# Shaping a minibinder against an archaeal KH domain protein

The starting design was an 80-residue helical minibinder that lay against its target, an archaeal K Homology domain-containing protein, using its first two helices. Every structure and outcome here came from a computational model, so the effects are plausible predictions that no experiment has checked.

Target: MEFRQVVKVPRDRIGVLIGKDGMVKEMVEKRCNVKLYIDGNDDDVSVAIVSKDDTSTSTPPHTTPTPTVSTSSTSTSAEAIDINVFKAVEFVTAIARGFSPDRAMRLINDEECMINVINLKDHVGRSHNALQRIKGRLIGSNGKARRLMEELTGAYISVYGHYVAIIGKAEEVRLAGEAVTMLINGSMHSTVYNMLQKARRRAKMERLKLWEDEEDVGYLDANSKSDVGSGSSGGDDEV

Starting binder: DVFDFFANSPTRENAIRYAYRGLLMFRRAVRNPEPPSPDELRELRRRIREVLEKYREKFPDDEEIQELIDALLEAIEELQ

The two are predicted to dock like this:
């Protein structure tokens, strides 16, 4: 049974997914060893992502959510999940949520990189004015808020439509997601930036603490270095 | 905590993707040349199961998600 997935892509993003002369689509198909089938007759276009290994004789799958069961109840097993199809799914999702192909390539190039999507309507309801106000807060004057959050977290952030999408490693996504949520809930930008700076300093101190444990440097364990992270090697996740 | 963050942010699309990510994360851990201890693997499986079950509760009438989550939970239990 071939592994396949379908992603809904806004019609106005299909041109970005295909790229000039089809170059983006061809690049994704080559890098991920997949075939993309673009079939849409609505505002949201269905993009089917299928592994190339067994697709040479198949007709295009064309259905949006495809039941993959044929003869037996072929379940989704750990062995059936194709990492390349999954990477292509995340790439197409990133394009759908407003990322350029260059930025979305991080998902293909870095196995640990993931995408998180936040639906703004879940946080501010369906008021158009509230949505536009929150988008304005997230982007900031000349895009400065978004860029600073990217700098402080290492994540990529896109605000497009009624979504915020974040590309990065798991901790980068968590931090950027917290920053975005704080801004949605009305926190001041300075509060958010201070939180992000503190998280960055904590991560640096955890690396130094690991260094001290390996070297057993006694003069660095003074009371001026009271450590809070004895039970946690990650960030502070009070929730 | 990364697990709590992902559990609390589920659009339908996110839930499907993160469910697959949970399985892939566990498979990667089990197949690591220097795998985590059995206790650490048990805790990782438990944390992933909790996230998947929260997704199942969030979409109780979505048969596709219910079937997906059931299949993924079974797959995680079979990995050793």
């Amino acid at each position: 049974m071939e592994f396949r997935q379908v992603v809904k892509v806004p019609r106005d993003r299909i041109g970005v997914l295909i790229g000039k002369d089809g170059m983006v689509k061809e690049m994704v198909e080559k890098r991920c060893n997949v075939k993309l089938y673009i079939d849409g007759n609505d505002d949201d276009v269905s993009v089917a992502i299928v592994s190339k290994d067994d697709t040479s004789t198949s007709t295009p799958p064309h259905t949006t959510p495809t039941p993959t069961v044929s003869t037996s109840s072929t379940s989704t097993s750990a062995e059936a999940i194709d990492i390349n199809v999954f990477k292509a799914v995340e790439f197409v999702t990133a394009i759908a949520r407003g990322f350029s192909p260059d930025r979305a390539m991080r998902l293909i190039n870095d196995e640990e990189c993931m995408i998180n999507v936040i639906n703004l309507k879940d946080h501010v309801g369906r008021s158009h004015n509230a949505l536009q106000r929150i988008k304005g807060r997230l982007i900031g004057s000349n895009g400065k808020a978004r860029r600073l959050m990217e700098e402080l977290t290492g994540a990529y952030i896109s605000v497009y439509g009624h979504y915020v999408a974040i590309i990065g490693k798991a901790e980068e996504v968590r931090l950027a997601g917290e920053a975005v949520t704080m801004l949605i809930n009305g926190s001041m930008h300075s509060t958010v930036y201070n939180m992000l700076q503190k998280a960055r300093r904590r991560a640096k101190m955890e690396r130094l603490k690991l260094w001290e444990d390996e070297e057993d440097v006694g003069y660095l364990d003074a009371n001026s270095k009271s450590d809070v992270g004895s039970g946690s090697s990650g960030g502070d996740d009070e929730v | 905590d990364v697990f709590d963050f992902f559990a609390n942010s589920p659009t339908r699309e996110n839930a499907i993707r993160y469910a697959y990510r949970g399985l892939l994360m566990f498979r990667r851990a089990v197949r690591n040349p220097e795998p985590p201890s059995p206790d650490e693997l048990r805790e990782l499986r438990r944390r992933i199961r909790e996230v998947l079950e929260k997704y199942r509760e969030k979409f109780p009438d979505d048969e596709e998600i219910q079937e997906l989550i059931d299949a993924l939970l079974e797959a995680i239990e079979e990995l050793q």

On the binder's first helix, F5 rested against target N116, R174 and G177, and F6 against M114 and V173. From the second helix, N14 and Y18 hydrogen-bonded to the target strand spanning I115 to V117, while Y20 and L24 covered target I81 and F86. Binder R21, R28 and R31 formed salt bridges with target E90, E112 and E79.

Each design added mutations to the best one so far, the working design. Mutations always refer to the binder.

## F6I and N14I

With F6I and N14I, the predicted complex seemed far more loosely bound. The model could not place the binder reliably. Isoleucine lacks both the ring that F6 laid against target M114 and V173 and the amide with which N14 bonded to the V117 backbone. Either loss could have mattered.

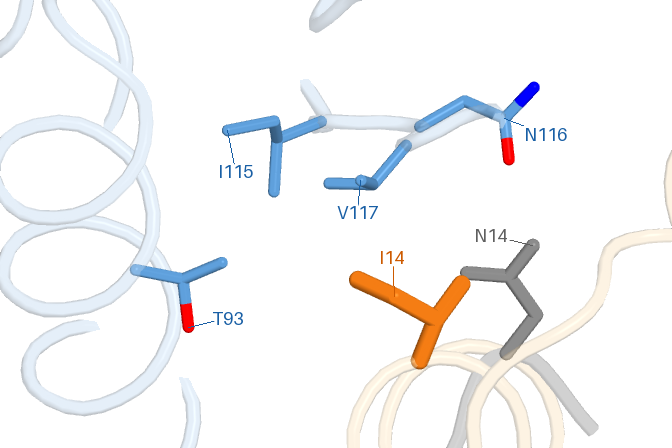
N14I near target I115, N116 and V117, with the old side chain gray, the new one orange and target residues blue. These views use one predicted model apiece and draw its polar contacts as dashes; a bond that most other predictions lack is treated as absent in the text.

## R21V, L23F and R28H

Swapped into the working design, R21V, L23F and R28H boosted predicted binding. V21 kept arginine's contact with target F86 and M114 but gave up its bonds to E90 and the C113 backbone. F23 met target I81 and I83, where leucine had met A78 and I81. H28 replaced the salt bridge to target E112 with a hydrogen bond and close contact.

The binder also settled differently, bringing its V2 against target A170. A better nonpolar fit may have outweighed the lost charge pairs. All three mutations were carried forward.

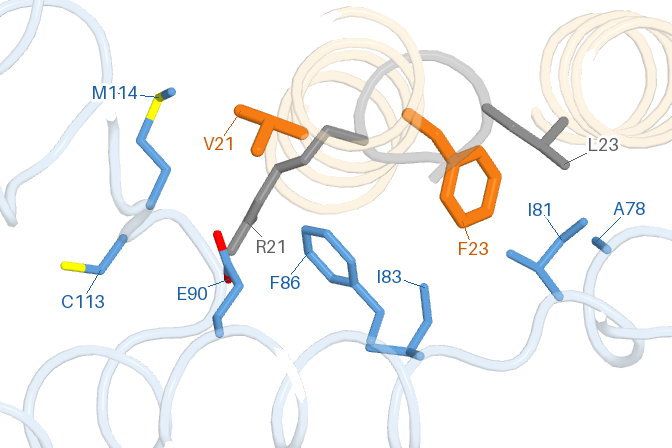
R21V and L23F with target I81, I83, F86, E90 and M114.

## F5Y and V21N

Against the working design, F5Y with V21N was predicted to be far stronger. Y5 stayed on target R174 and reached E178 instead of V173, a polar setting suited to a hydroxyl-bearing ring. N21 remained against target F86 and M114 and added a hydrogen bond to E90, probably giving that carboxylate a partner valine could not supply.

Binder F6 also regained target V173, and N14 bonded to N116. The credit could not be divided, and both mutations were kept.

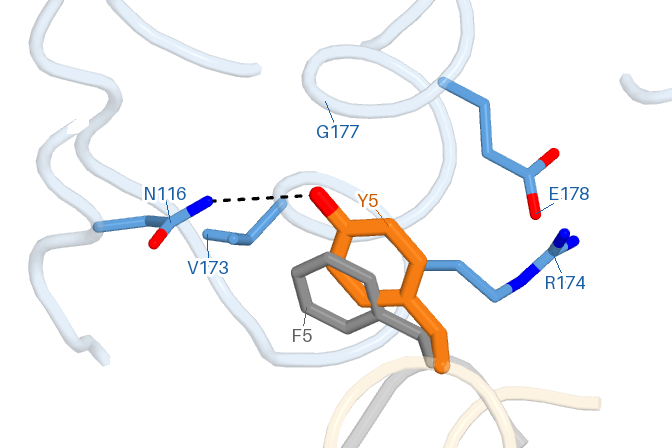
F5Y with target N116, V173, R174 and E178.

## I16Y, R17L and F23K

With I16Y, R17L and F23K, binding looked far looser in the model, which found no dependable placement. I16 had had no lasting target contact, R17 had leaned on target V117, and F23 on I83. Added bulk, a shortened side chain or a charge beside a nonpolar patch could each have been responsible.

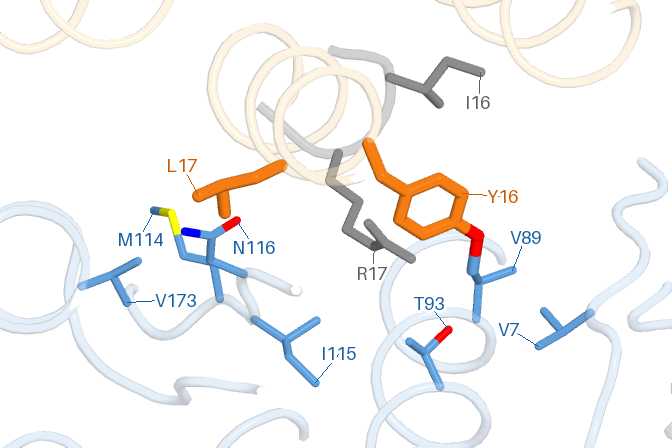
R17L and I16Y near target T93, M114, I115 and N116.

## R17L and R27W

Introducing R17L and R27W severely impaired predicted binding. L17 met target I115 instead of V117, and W27 lay on I83 where arginine had paired with E111. The binder moved, and its H28 lost hold of target E112. The new nonpolar contacts apparently did not make up for that rearrangement.

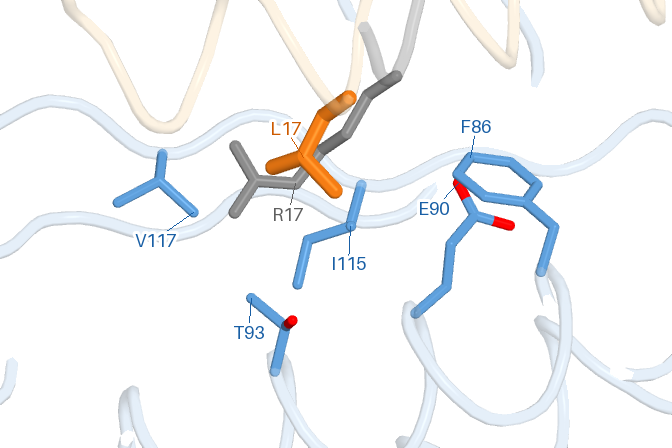
R17L with target F86, T93, I115 and V117.

## D1A and A71E

Compared with the working design, D1A plus A71E was computed to be far weaker. At the binder's tip, A1 rested on target R174, which aspartate had only grazed. On the fourth helix, E71 reached target I81 and bonded to the M1 backbone, where alanine had made no lasting contact. The binder shifted, and a carboxylate beside nonpolar I81 may have been costly, but the contacts did not clearly explain the loss.

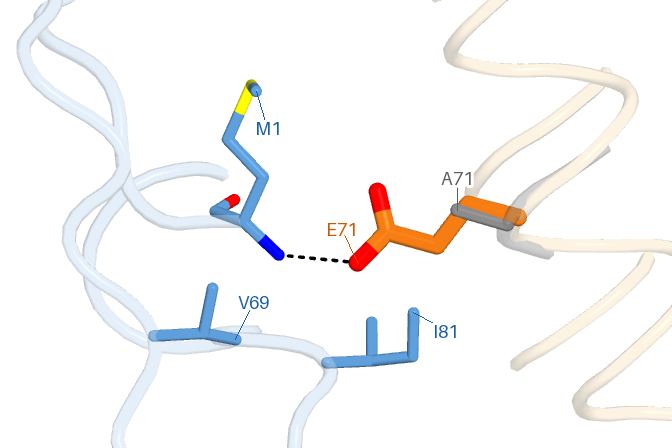
A71E with target M1, V69 and I81.

## Y5F and R27G

With Y5F and R27G, the modelled complex seemed more loosely bound. F5 kept target R174 but lost E178, while G27 gave up the E111 salt bridge. Binder F6 and Y18 also slipped off target V173 and M114, respectively. This was consistent with a useful tyrosine hydroxyl, although glycine may also have destabilized the second helix.

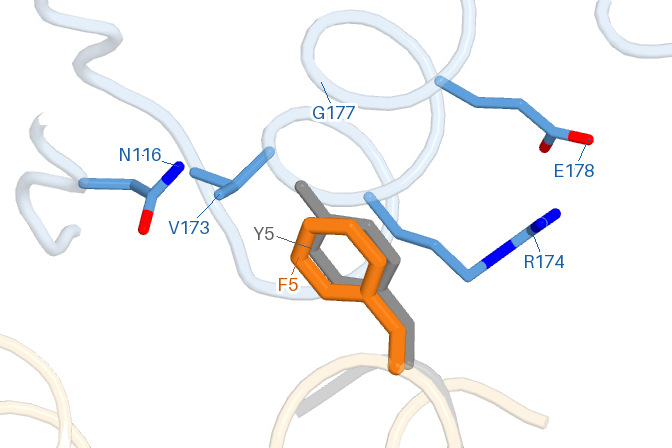
Y5F with target V173, R174, G177 and E178.

## F6W and R27L

Placed in the working design, F6W and R27L left predicted binding about the same, and were not kept. F6 had fitted against target M114, A170 and V173, whereas the larger W6 only brushed the first two. L27 skimmed target I83 and could not pair with E111. The binder readjusted and its V2 met target E171. The salt bridge therefore looked dispensable, at least in this combination.

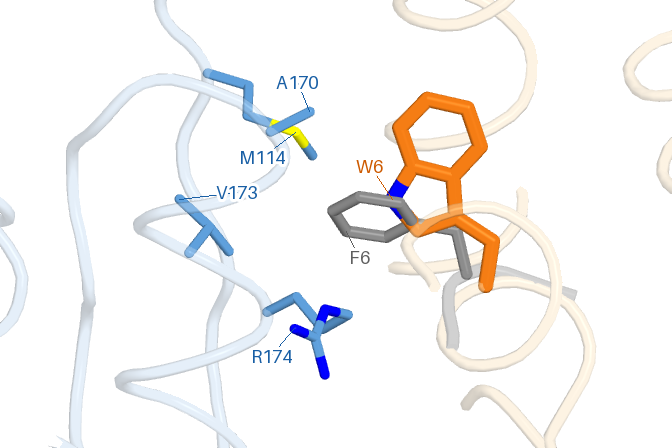
F6W with target M114, A170, V173 and R174.

## P10K, H28R and E78A

Next to the working design, P10K, H28R and E78A together came out weaker in the prediction. Position 10, in a loop, made no lasting contact as either residue, and A78 lost only a glancing touch on target S72 and T74. R28 stayed against target E112 but hydrogen-bonded to the E111 backbone instead. The binder moved, separating its F6 from target V173 and its R27 from E111. Compact histidine may have suited this acidic loop better.

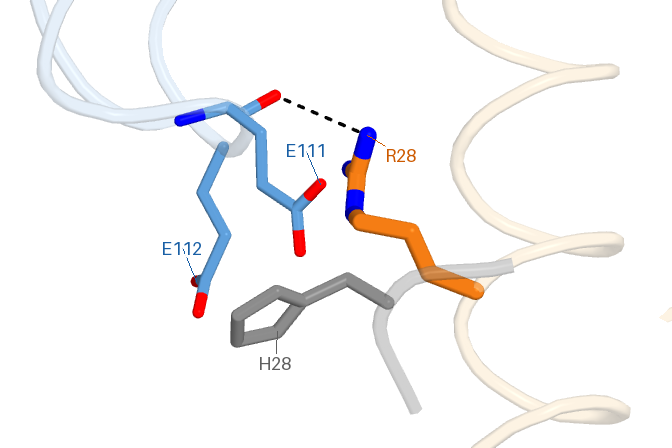
H28R with target E111 and E112.

## F6K, R31Y and E74D

With F6K, R31Y and E74D, the complex was predicted to be far looser, and its arrangement was uncertain. Lysine put a charge where F6 had covered nonpolar target M114, A170 and V173, a likely penalty. However, R31Y also removed the salt bridge to target E79. Binder E74 had made no lasting contact.

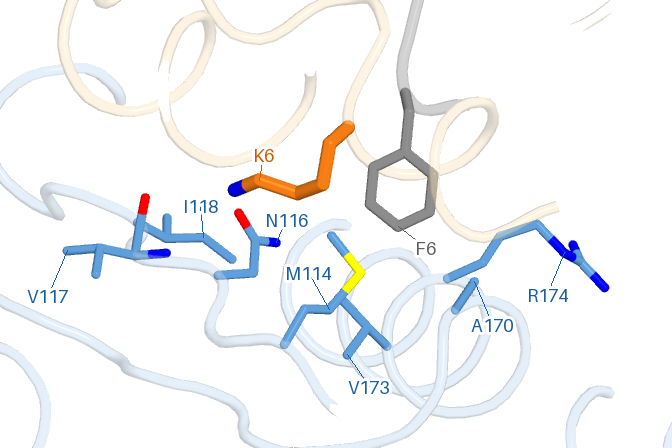
F6K, laid onto the earlier design's pose, near target M114, A170 and V173.

## R27Y, R31N and L79Y

Adding R27Y, R31N and L79Y sharply reduced predicted binding. Y27 traded the E111 salt bridge for contact with target I83, N31 lost target E79, and position 79 of the binder stayed out of steady contact. The binder shifted, pulling its V2 from target A170 and its Y18 from M114. As with tryptophan, a ring at position 27 may have disturbed the fit.

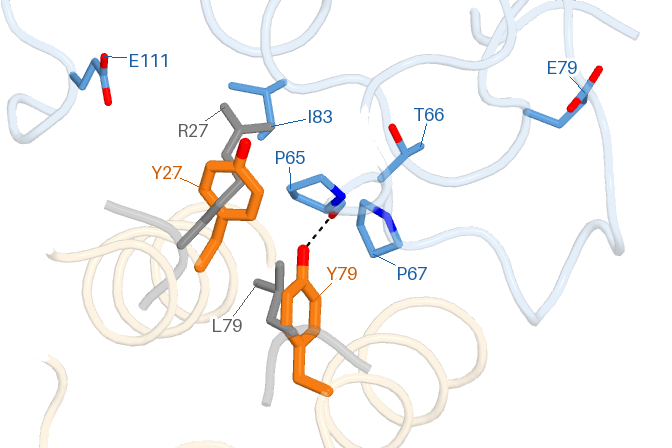
R27Y and L79Y with target E79, I83 and E111.

## Y20M, E74A and E78A

Against the working design, Y20M, E74A and E78A were predicted to be stronger. Y20 had by now touched only target F86, whereas flexible, nonpolar M20 reached both F86 and I81. Neither alanine held the target, though removing two negative charges may have helped against this acidic protein.

The gain came even though the binder moved, its Y18 leaving target N116 and its R27 leaving E111. All three mutations were carried forward.

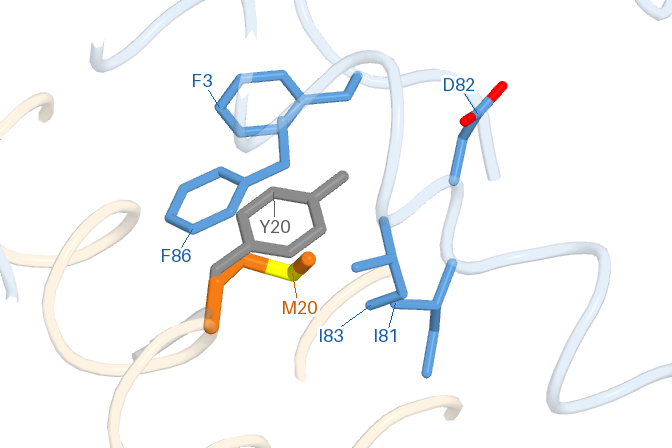
Y20M with target F3, I81, I83 and F86.

## R17L and H28R

With R17L and H28R, the computed complex seemed less tightly bound. L17 kept target I115 but exchanged V117 for F86. Histidine had hydrogen-bonded to both target E111 and E112, while R28 touched both but bonded only to the E111 backbone. The binder shifted too. Each mutation had appeared in weaker designs before, but never alone.

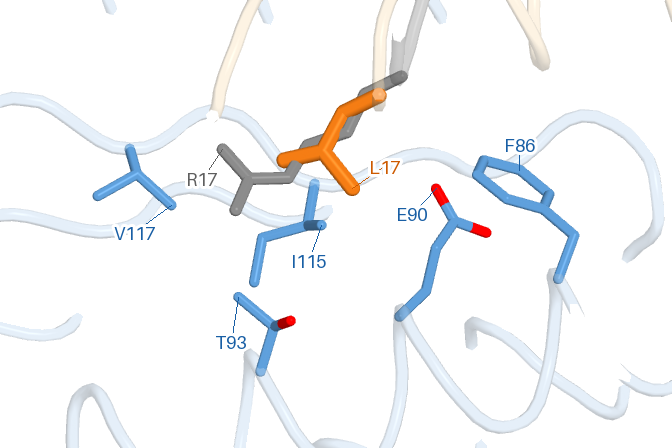
R17L with target F86, E90, I115 and V117.

## P10K, N14E and L24M

Swapped in together, P10K, N14E and L24M greatly impaired predicted binding. K10 stayed clear of the target, and M24 covered target I83 and F86 as leucine had. The clearest change was at binder position 14, where glutamate lost the hydrogen bonds to target N116 and the V117 backbone, probably because it was longer and could not donate them. New bonds from binder Y5 and Y18 to N116 evidently did not compensate.

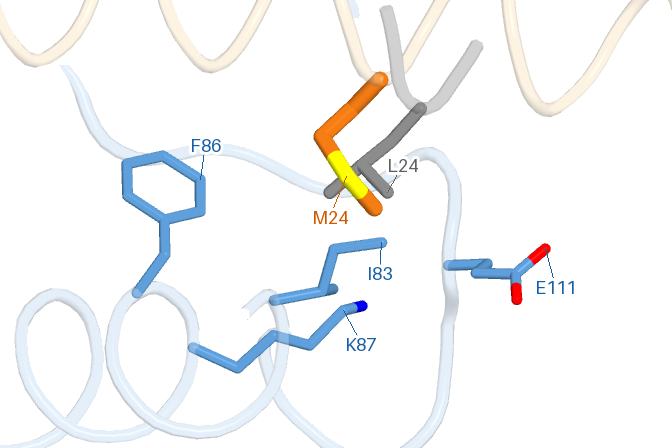
L24M with target I83, F86, K87 and E111.

## P10K and T11D

Relative to the working design, P10K with T11D was modelled as weaker. K10 again made no lasting contact. T11 had grazed target D122, and aspartate put a like charge beside it, while binder F6 lost target V173. Repulsion was a plausible cause, as was losing proline's hold on the loop's shape.

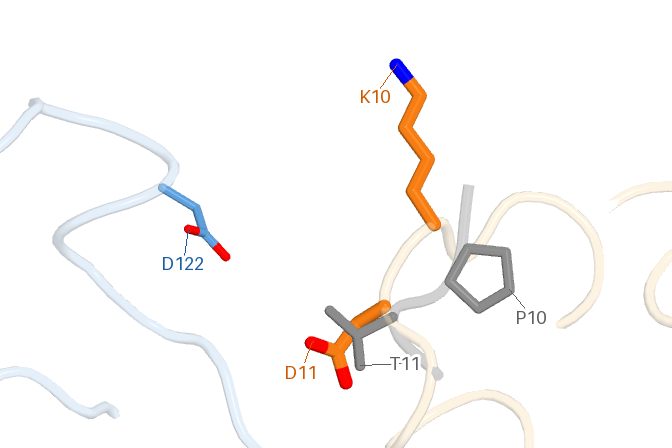
T11D and P10K near target D122.

## The final design and what the target wants

The best design overall was the one that introduced Y20M, E74A and E78A, and it also carried F5Y, R21N, L23F and R28H. It was predicted to bind far better than the start, with a confidently modelled interface.

Final binder: DVFDYFANSPTRENAIRYAMNGFLMFRHAVRNPEPPSPDELRELRRRIREVLEKYREKFPDDEEIQELIDALLAAIEALQ

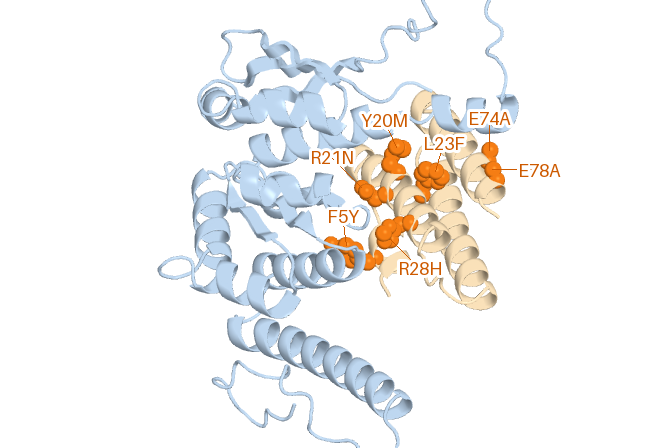
The final complex, with the target pale blue, the binder pale orange and side chains that differ from the start as orange spheres.

Since mutations always came in groups, these preferences are inferences. The predictions favored nonpolar cover in two places: an aromatic ring at binder position 6 over target M114, A170 and V173, and M20 and L24 over target I81, I83 and F86. Around these they favored well-placed polar groups: Y5 by target R174 and E178, N14 on the strand at N116 and V117, N21 at E90, and H28 at E111 and E112. They also favored keeping R17, P10 and R31, though on less direct evidence.

The predictions argued against lysine at binder position 6, replacing N14, aromatic rings at position 27, and new acidic side chains beside target D122 or I81. On the whole, they favored close fit and short-reach hydrogen bonds over additional salt bridges.